The target is the peptidase propeptide and YPEB domain-containing protein from Thorsellia.

Target sequence: MKTQFFPMLLVASLSILLPNTEVFAKKSEQEMVRDAVRRGEILPLKQILELVNAEFDGDIIEIELDEDDDEWVYEIKVLTPQNRILEIEIDARKGRILDVDHK

Starting binder sequence: EEFSFAKYLKKRKKYIKRLVKNPETSLEDLKKAFKRVRFLPAASEDLSEEEIKLIAEAKEMLKEAIKEREKEQ

Here is the predicted structure of the unmutated complex.
């Protein structure tokens, strides 16, 4: 009589597997960085490394890029000829040196 | 005198090779090293073929080491 119209319940359970809740899934860190470079929100890495090489004496031994809410910061470690490590923080947008920590 | 990104990557790859071969290297240290290599192509313009290869090799060494360490936990 009225029970023949419920094949639709099987179809509804399949929609739970759709990635609709993932339409705005988080971008990978790599995509966020690439987009930031493309939009001019950060300077390309090689420009930052040229600045560091021009301003500091020694070998660049470590390169890191971090994002704090609204700010991208390059963190560069330089091994000086005196065997000291400089930890340099650089504002990624303008290439301005924010801090130099002498170890 | 002249900075070379390829030279940095060669030294970094050599360091990473030591890191992954040392059984006392923690999973946390491997993941930190991976993070510091992973972003390089996205932040860079005009990578040479050599630079692309060096980055890829470093990433693969770390991915394999991370996978092995995660099995041990």
């Amino acid at each position: 009589m009225k029970t023949q119209f419920f094949p639709m319940l099987l179809v509804a359970s399949l929609s739970i597997l759709l990635p609709n809740t993932e339409v705005f899934a988080k971008k990978s860190e790599q995509e966020m960085v690439r987009d930031a470079v493309r939009r001019g929100e950060i300077l390309p890495l090689k420009q930052i490394l040229e600045l560091v090489n021009a301003e500091f004496d020694g070998d660049i031994i470590e390169i890191e890029l971090d994002e704090d809410d609204d700010e991208w910061v390059y963190e560069i470690k330089v091994l000086t000829p005196q065997n000291r490590i400089l930890e340099i923080e650089i504002d990624a947008r303008k290439g301005r040196i924010l801090d130099v920590d002498h170890k | 005198e002249e900075f070379s990104f390829a030279k940095y990557l060669k030294k970094r790859k050599k360091y990473i090779k030591r890191l992954v071969k040392n059984p006392e290297t923690s999973l946390e240290d491997l993941k930190k090293a991976f993070k510091r290599v992973r972003f390089l192509p996205a932040a860079s313009e005009d990578l040479s073929e050599e630079e692309i290869k060096l980055i890829a090799e470093a990433k693969e060494m770390l991915k394999e080491a991370i996978k092995e360490r995660e099995k041990e936990q």

All structures and effects on binding described here were computed, and none was measured in a laboratory.

With Leu40Ile in its second helix, the binder was predicted to bind less strongly than the starting design. Leu40 had only grazed the target's Leu45 and Ile63. Isoleucine settled against Leu45, but the binder shifted, gaining some contacts while losing hold at the target's Ile60 and Glu64. Branching next to the backbone may have disturbed the fit. The starting sequence remained the working design.

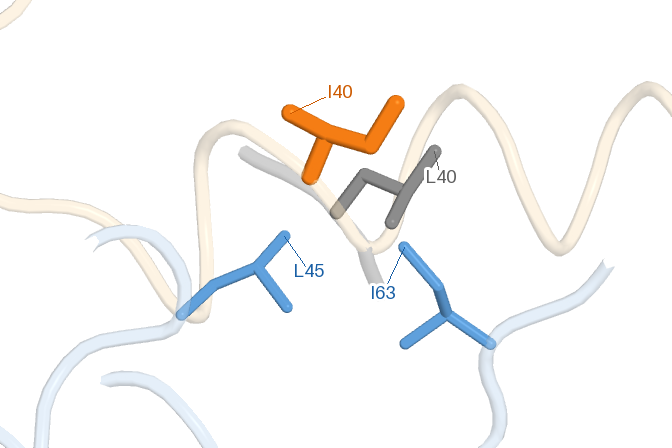
Leu40Ile beside target Leu45 and Ile63, with the old side chain gray, the new one orange and target residues blue. In every panel, a dashed line is a polar contact in that particular model; the text goes by what most predictions agree on, which may be fewer bonds.

Introducing Phe5Leu, Tyr8Phe and Phe39Leu together sharply lowered the predicted affinity. In the binder's first helix, Phe5 had rested on the target's Leu45, Lys46 and Leu49, and Tyr8 on its Ile60, Ile61 and Ile63. In the second helix, Phe39 had covered the target strand from Ile63 to Leu65. The mutant had no reliable bound structure, and the loss could not be assigned to any one mutation.

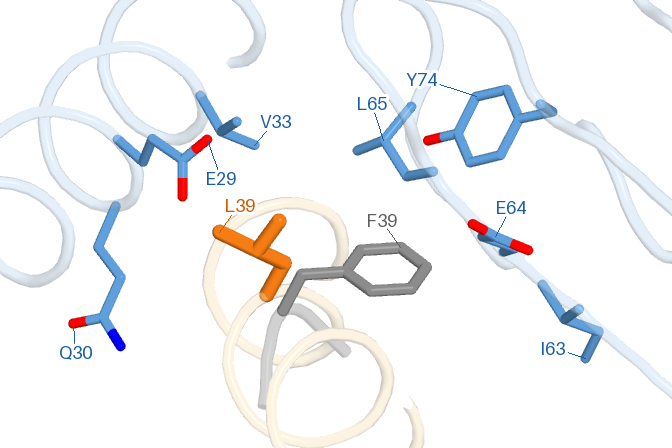
Phe39Leu with nearby target residues, including Ile63, Glu64 and Leu65.

For the Phe5Met mutant, computed binding was far weaker than that of the working design. Methionine is hydrophobic, but it offered a flexible chain where a rigid ring had met the target's Leu45, Lys46 and Leu49. No convincing complex emerged, suggesting that hydrophobicity alone was not enough here.

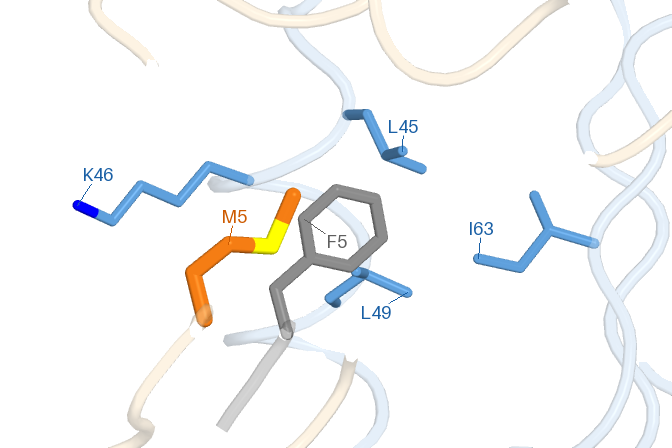
Phe5Met near target Leu45, Lys46, Leu49 and Ile63.

When Ala42Lys was made in the second helix, the binder was expected to bind much less strongly. Alanine's methyl group had nestled against Gln30, Val33 and Arg34 on a target helix. The mutant could not be placed with confidence; a long, positive side chain probably lacked room and may have been repelled by Arg34.

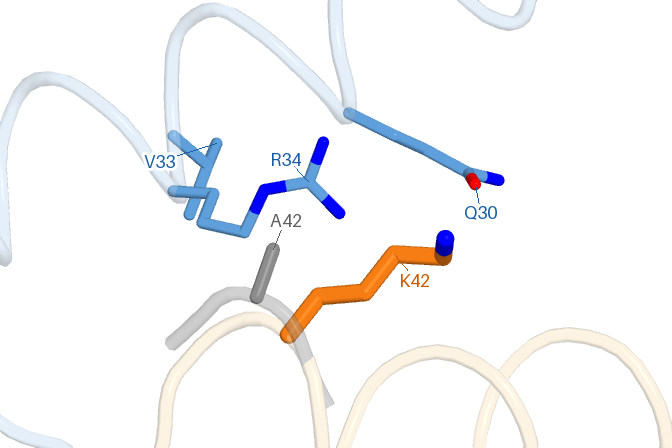
Ala42Lys facing target Gln30, Val33 and Arg34.

Introducing Arg38Thr, also in the second helix, kept the predicted affinity about level. Arginine had leaned on the target's Gln30, and threonine hydrogen-bonded to it instead. Neither length nor positive charge seemed essential, and the working design kept its arginine.

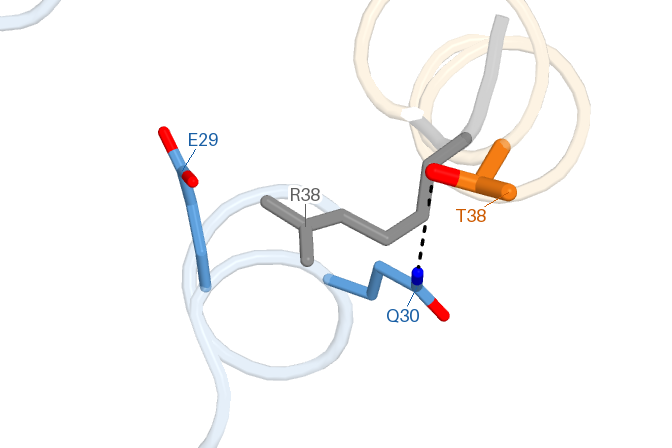
Arg38Thr near target Glu29 and Gln30.

The Glu51Asp mutant was modelled as binding far more weakly than the working design. From the binder's third helix, Glu51 had formed a salt bridge with the target's Lys46. Aspartate keeps the charge but is one carbon shorter and less suited to a helix. Either might have mattered, but there was no trustworthy bound structure to inspect.

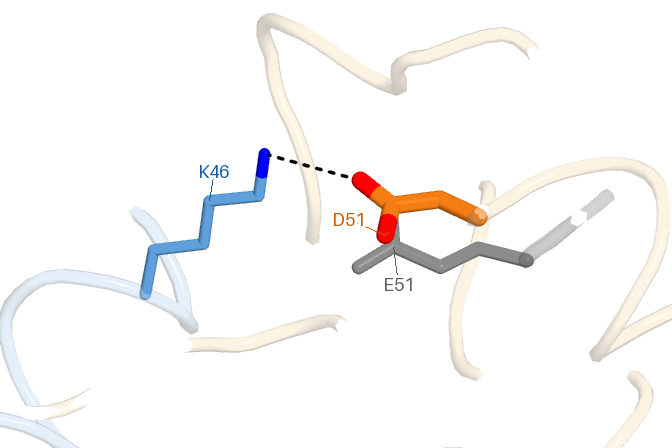
Glu51Asp and target Lys46.

With Glu51Leu, the binder was predicted to bind less strongly. Uncharged leucine could not pair with the target's Lys46 and found no lasting contact. The binder's Phe5 and Asp46 also let go of that lysine, so glutamate may have helped position it. Leucine nevertheless cost less than aspartate, which the lost salt bridge could not explain.

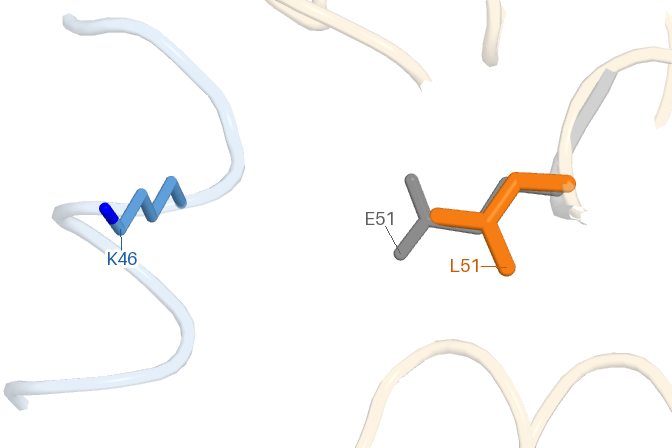
Glu51Leu and target Lys46.

Introducing Phe5Ile left the computed affinity roughly unchanged. Isoleucine kept the contact with the target's Leu49 but not those with Leu45 and Lys46, and the binder's Asp46 and Glu51 lost their bonds to Lys46. An aromatic ring thus appeared dispensable, though the contacts did not reveal why isoleucine fared so much better than methionine. Phe5 stayed in the working design.

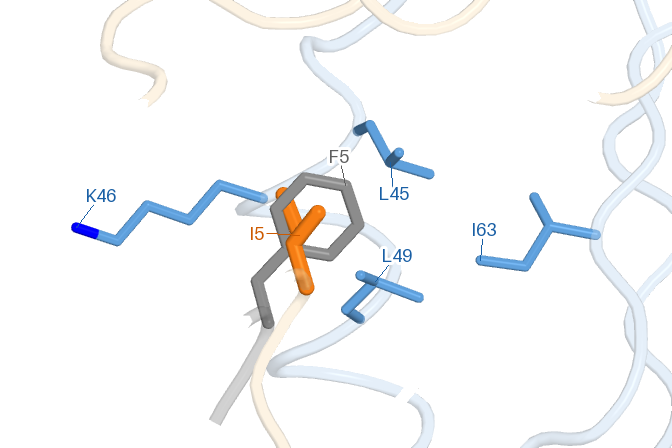
Phe5Ile near target Leu45, Lys46, Leu49 and Ile63.

For the mutant combining Arg12Ala, Ala42Tyr and Asp46Trp, predicted binding fell far below that of the working design. Arg12, in the first helix, had hydrogen-bonded to the backbone of the target's Ile61, and Asp46, in a loop, had made a backbone hydrogen bond to its Lys46. Tyrosine put a large ring where alanine had fitted against the target's Gln30, Val33 and Arg34. No dependable complex was found, and any of these changes could have contributed.

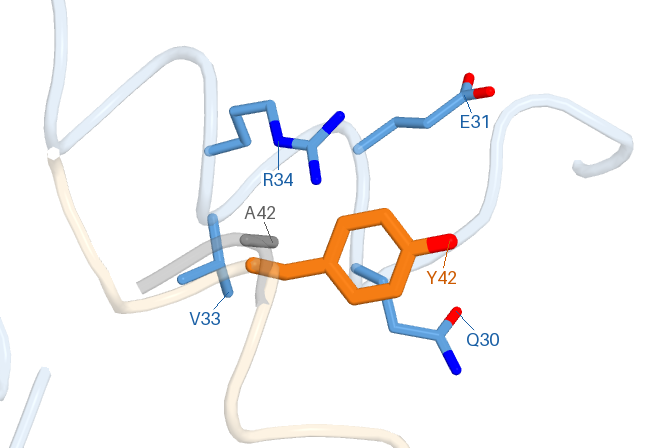
Ala42Tyr facing target Gln30, Glu31, Val33 and Arg34.

Given Glu1Ala at its N-terminus, the binder was expected to bind more strongly. Glutamate had only brushed the target's Asn53, whereas alanine made a backbone hydrogen bond to it. Removing a long, charged side chain may have let the end of the chain approach more closely. This mutant became the working design.

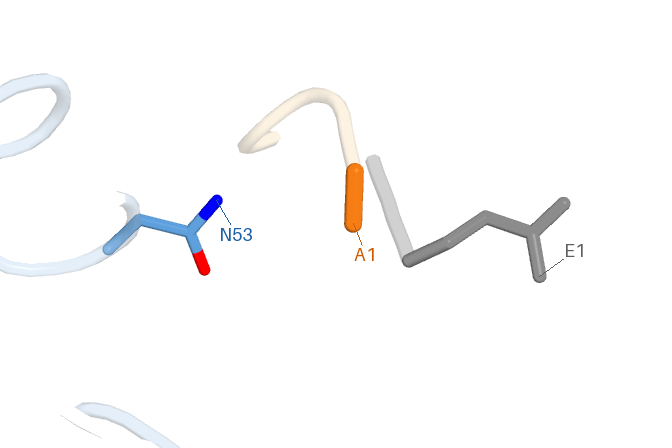
Glu1Ala beside target Asn53.

Introducing Ala42Gly lowered the predicted affinity relative to this new working design. Without the methyl group, the position made only glancing contact with the target's Gln30, Val33, Arg34 and Val37. The binder's Arg38 moved from the target's Gln30 to Glu29, and its Lys11 lost a salt bridge with target Asp59. Considered alongside lysine, glycine suggested a small space that alanine filled well; glycine also tends to loosen helices.

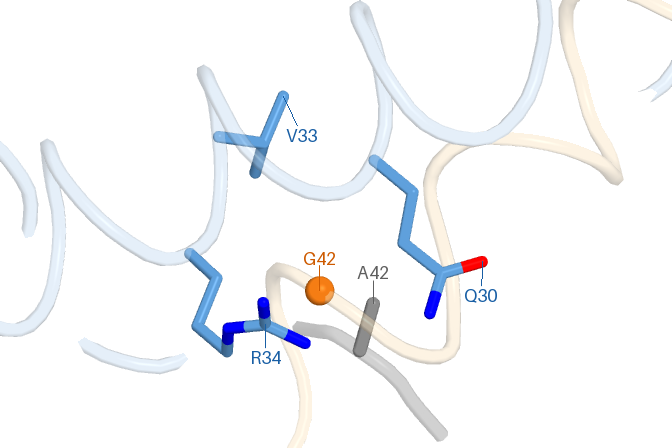
Ala42Gly facing target Gln30, Val33 and Arg34.

The mutant carrying Ala1Pro, Arg36Lys and Arg38Gln had stronger computed binding than the working design. Proline kept the backbone hydrogen bond to the target's Asn53. In the second helix, Lys36 preserved arginine's packing and salt bridges with the target's Glu62 and Glu64, while Gln38 still lay against its Gln30. Elsewhere, the binder's Tyr8 gained contact with Glu62, and its Lys35 lost a salt bridge to target Asp66. Such similar contacts did not explain the gain or single out a mutation. All three were carried forward into the working design.

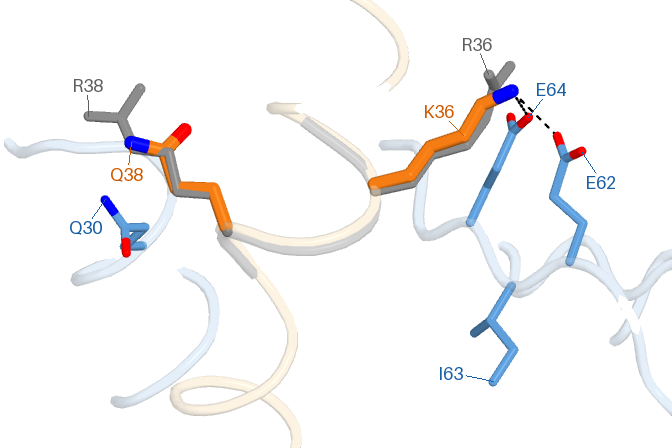
Arg36Lys and Arg38Gln with target Gln30, Glu62, Ile63 and Glu64.

With Phe5Asp, the binder was predicted to bind much less strongly. A short, charged group replaced the ring that had covered the target's Leu45, Lys46 and Leu49, and no credible bound arrangement remained. Burying a carboxylate against leucines was probably too costly, even with a lysine nearby.

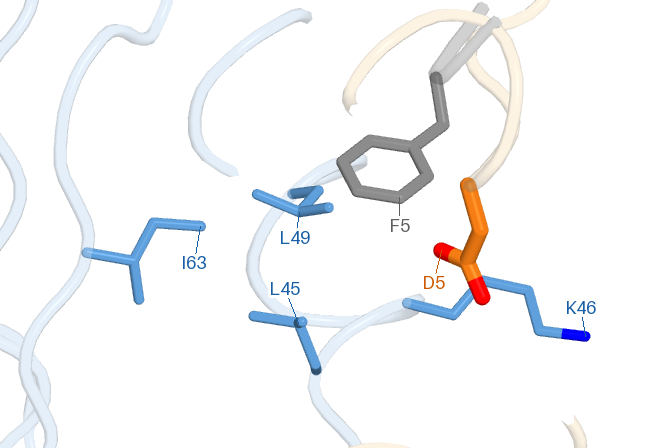
Phe5Asp near target Leu45, Lys46, Leu49 and Ile63.

Introducing Arg12Lys greatly reduced the modelled affinity. Lysine gave up arginine's hydrogen bond to the backbone of the target's Ile61 and formed a salt bridge with its Glu62. The binder's Lys36 stopped packing against Glu62, and its Phe39 slid from the target's Ile63 and Glu64 toward Glu29 and Val33. Arginine's reach and hydrogen-bonding geometry apparently mattered more than charge alone.

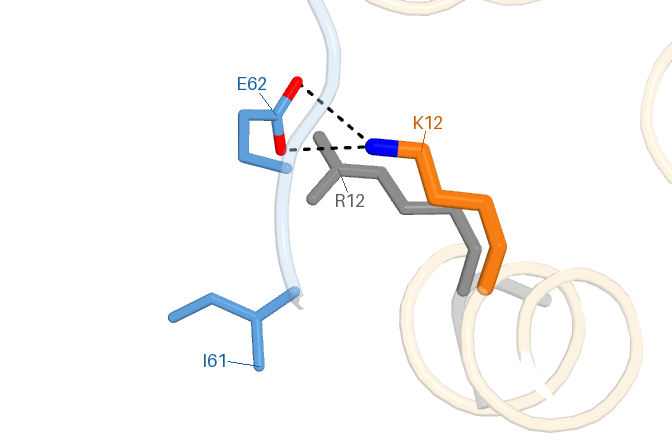
Arg12Lys beside target Ile61 and Glu62.

For the mutant with Arg12Lys, Lys35Arg and Phe39Leu, expected binding was far weaker than that of the working design. Lys12 again traded the target's Ile61 backbone for Glu62. In the second helix, Arg35 lay against target Glu29, which lysine had scarcely reached, and Leu39 left the target strand for Glu29 and Gln30. The binder's Tyr8 and Lys11 lost contact with target Ile60 and Asp59, respectively. Arg12Lys had been very costly alone, so the other mutations could not be judged beyond their failure to rescue it.

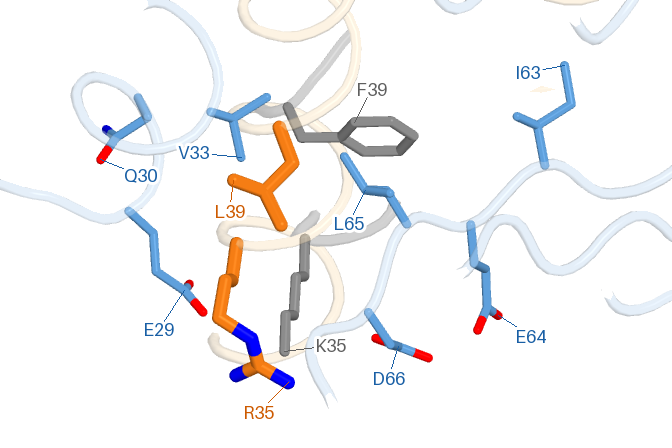
Phe39Leu and Lys35Arg among target residues including Glu29, Gln30, Ile63 and Asp66.

Carrying Lys21Glu in its first helix, the binder was predicted to bind about as strongly as before. Neither residue made sustained contact with the target, which probably explains why reversing the charge mattered so little. The binder's Lys35 regained its salt bridge with target Asp66 without evident benefit, and the mutation was not kept.

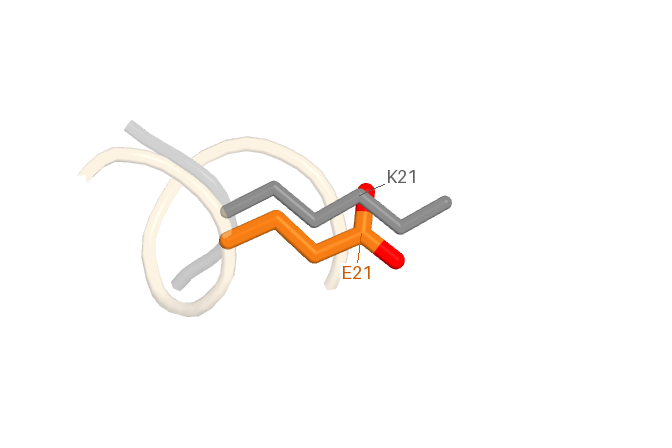
Lys21Glu, with no target residue close enough to be drawn.

Introducing Lys35Arg alone kept the computed affinity about the same. Arginine formed salt bridges with the target's Glu29 and Asp66, where lysine had made only slight contact. Exposed salt bridges often add little because water already solvates the charges well, which may have applied here. The working design retained Lys35.

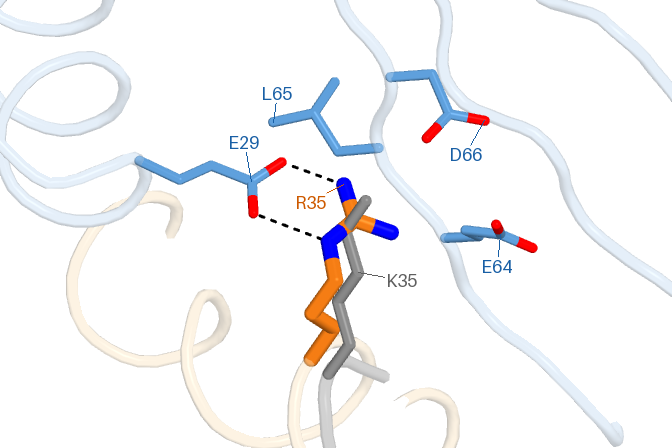
Lys35Arg near target Glu29, Glu64, Leu65 and Asp66.

The Leu40Ile mutant, now built on the updated working design, had far weaker predicted binding. Isoleucine again pressed on the target's Leu45, which leucine had only skimmed. The binder's Tyr8 moved toward target Leu49, losing contact with Ile61 and Glu62 and its hydrogen bond to the Ile63 backbone. In both backgrounds, closer local packing seemed to come at the expense of the grip on the target strand.

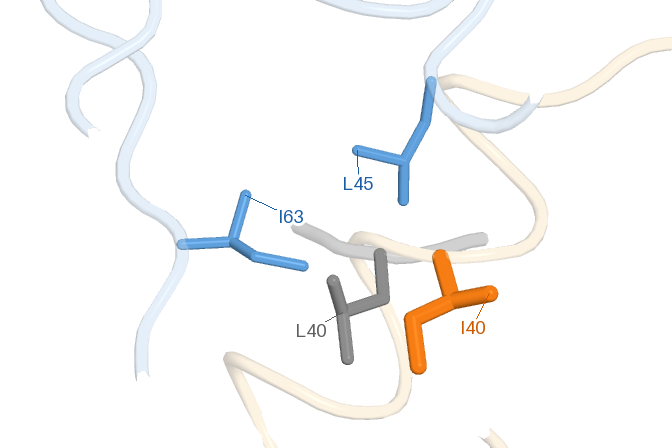
Leu40Ile in the updated working design, beside target Leu45 and Ile63.

The best design overall differed from the start by Glu1Pro, Arg36Lys and Arg38Gln. It was predicted to bind far more strongly than the starting binder, with a confidently modelled interface.

Final binder sequence: PEFSFAKYLKKRKKYIKRLVKNPETSLEDLKKAFKKVQFLPAASEDLSEEEIKLIAEAKEMLKEAIKEREKEQ

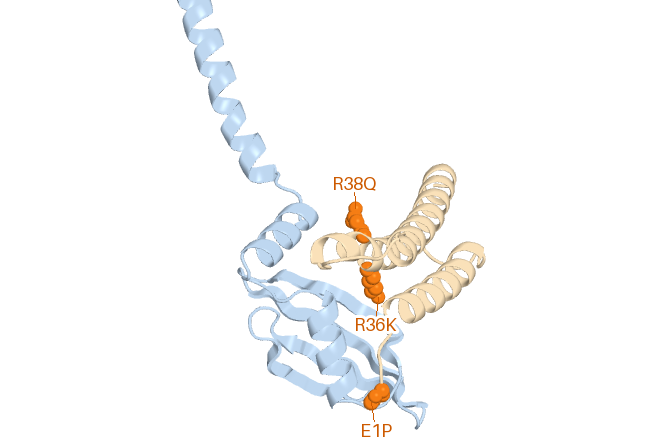
The final complex, with the target pale blue, the binder pale orange and side chains that differ from the start shown as orange spheres.

The predictions favored a binder that held both the target's strand from Asp59 to Leu65 and the neighboring helices. Along the strand, the binder's aromatic Tyr8 and Phe39 provided packing, though neither was mutated alone. Its Lys11 and Lys36 met the target's acidic side chains, and position 12 needed arginine, which bonded to the Ile61 backbone.

Against the target's Leu45 and Leu49, binder position 5 favored phenylalanine or isoleucine, with Phe3 packing nearby. Glutamate was preferred at binder position 51, facing target Lys46, and alanine at position 42, facing target Val33. Backbone hydrogen bonds tied the binder's Ala43 to target Leu45 and its N-terminus, with alanine or proline, to target Asn53. Binder positions 21, 35 and 38 tolerated the polar replacements tried.

The predictions argued against methionine or aspartate at binder position 5, lysine at 12, isoleucine at 40, lysine or glycine at 42, and aspartate or leucine at 51. Even chemically conservative mutations could be costly, and a new contact was no assurance of stronger predicted binding.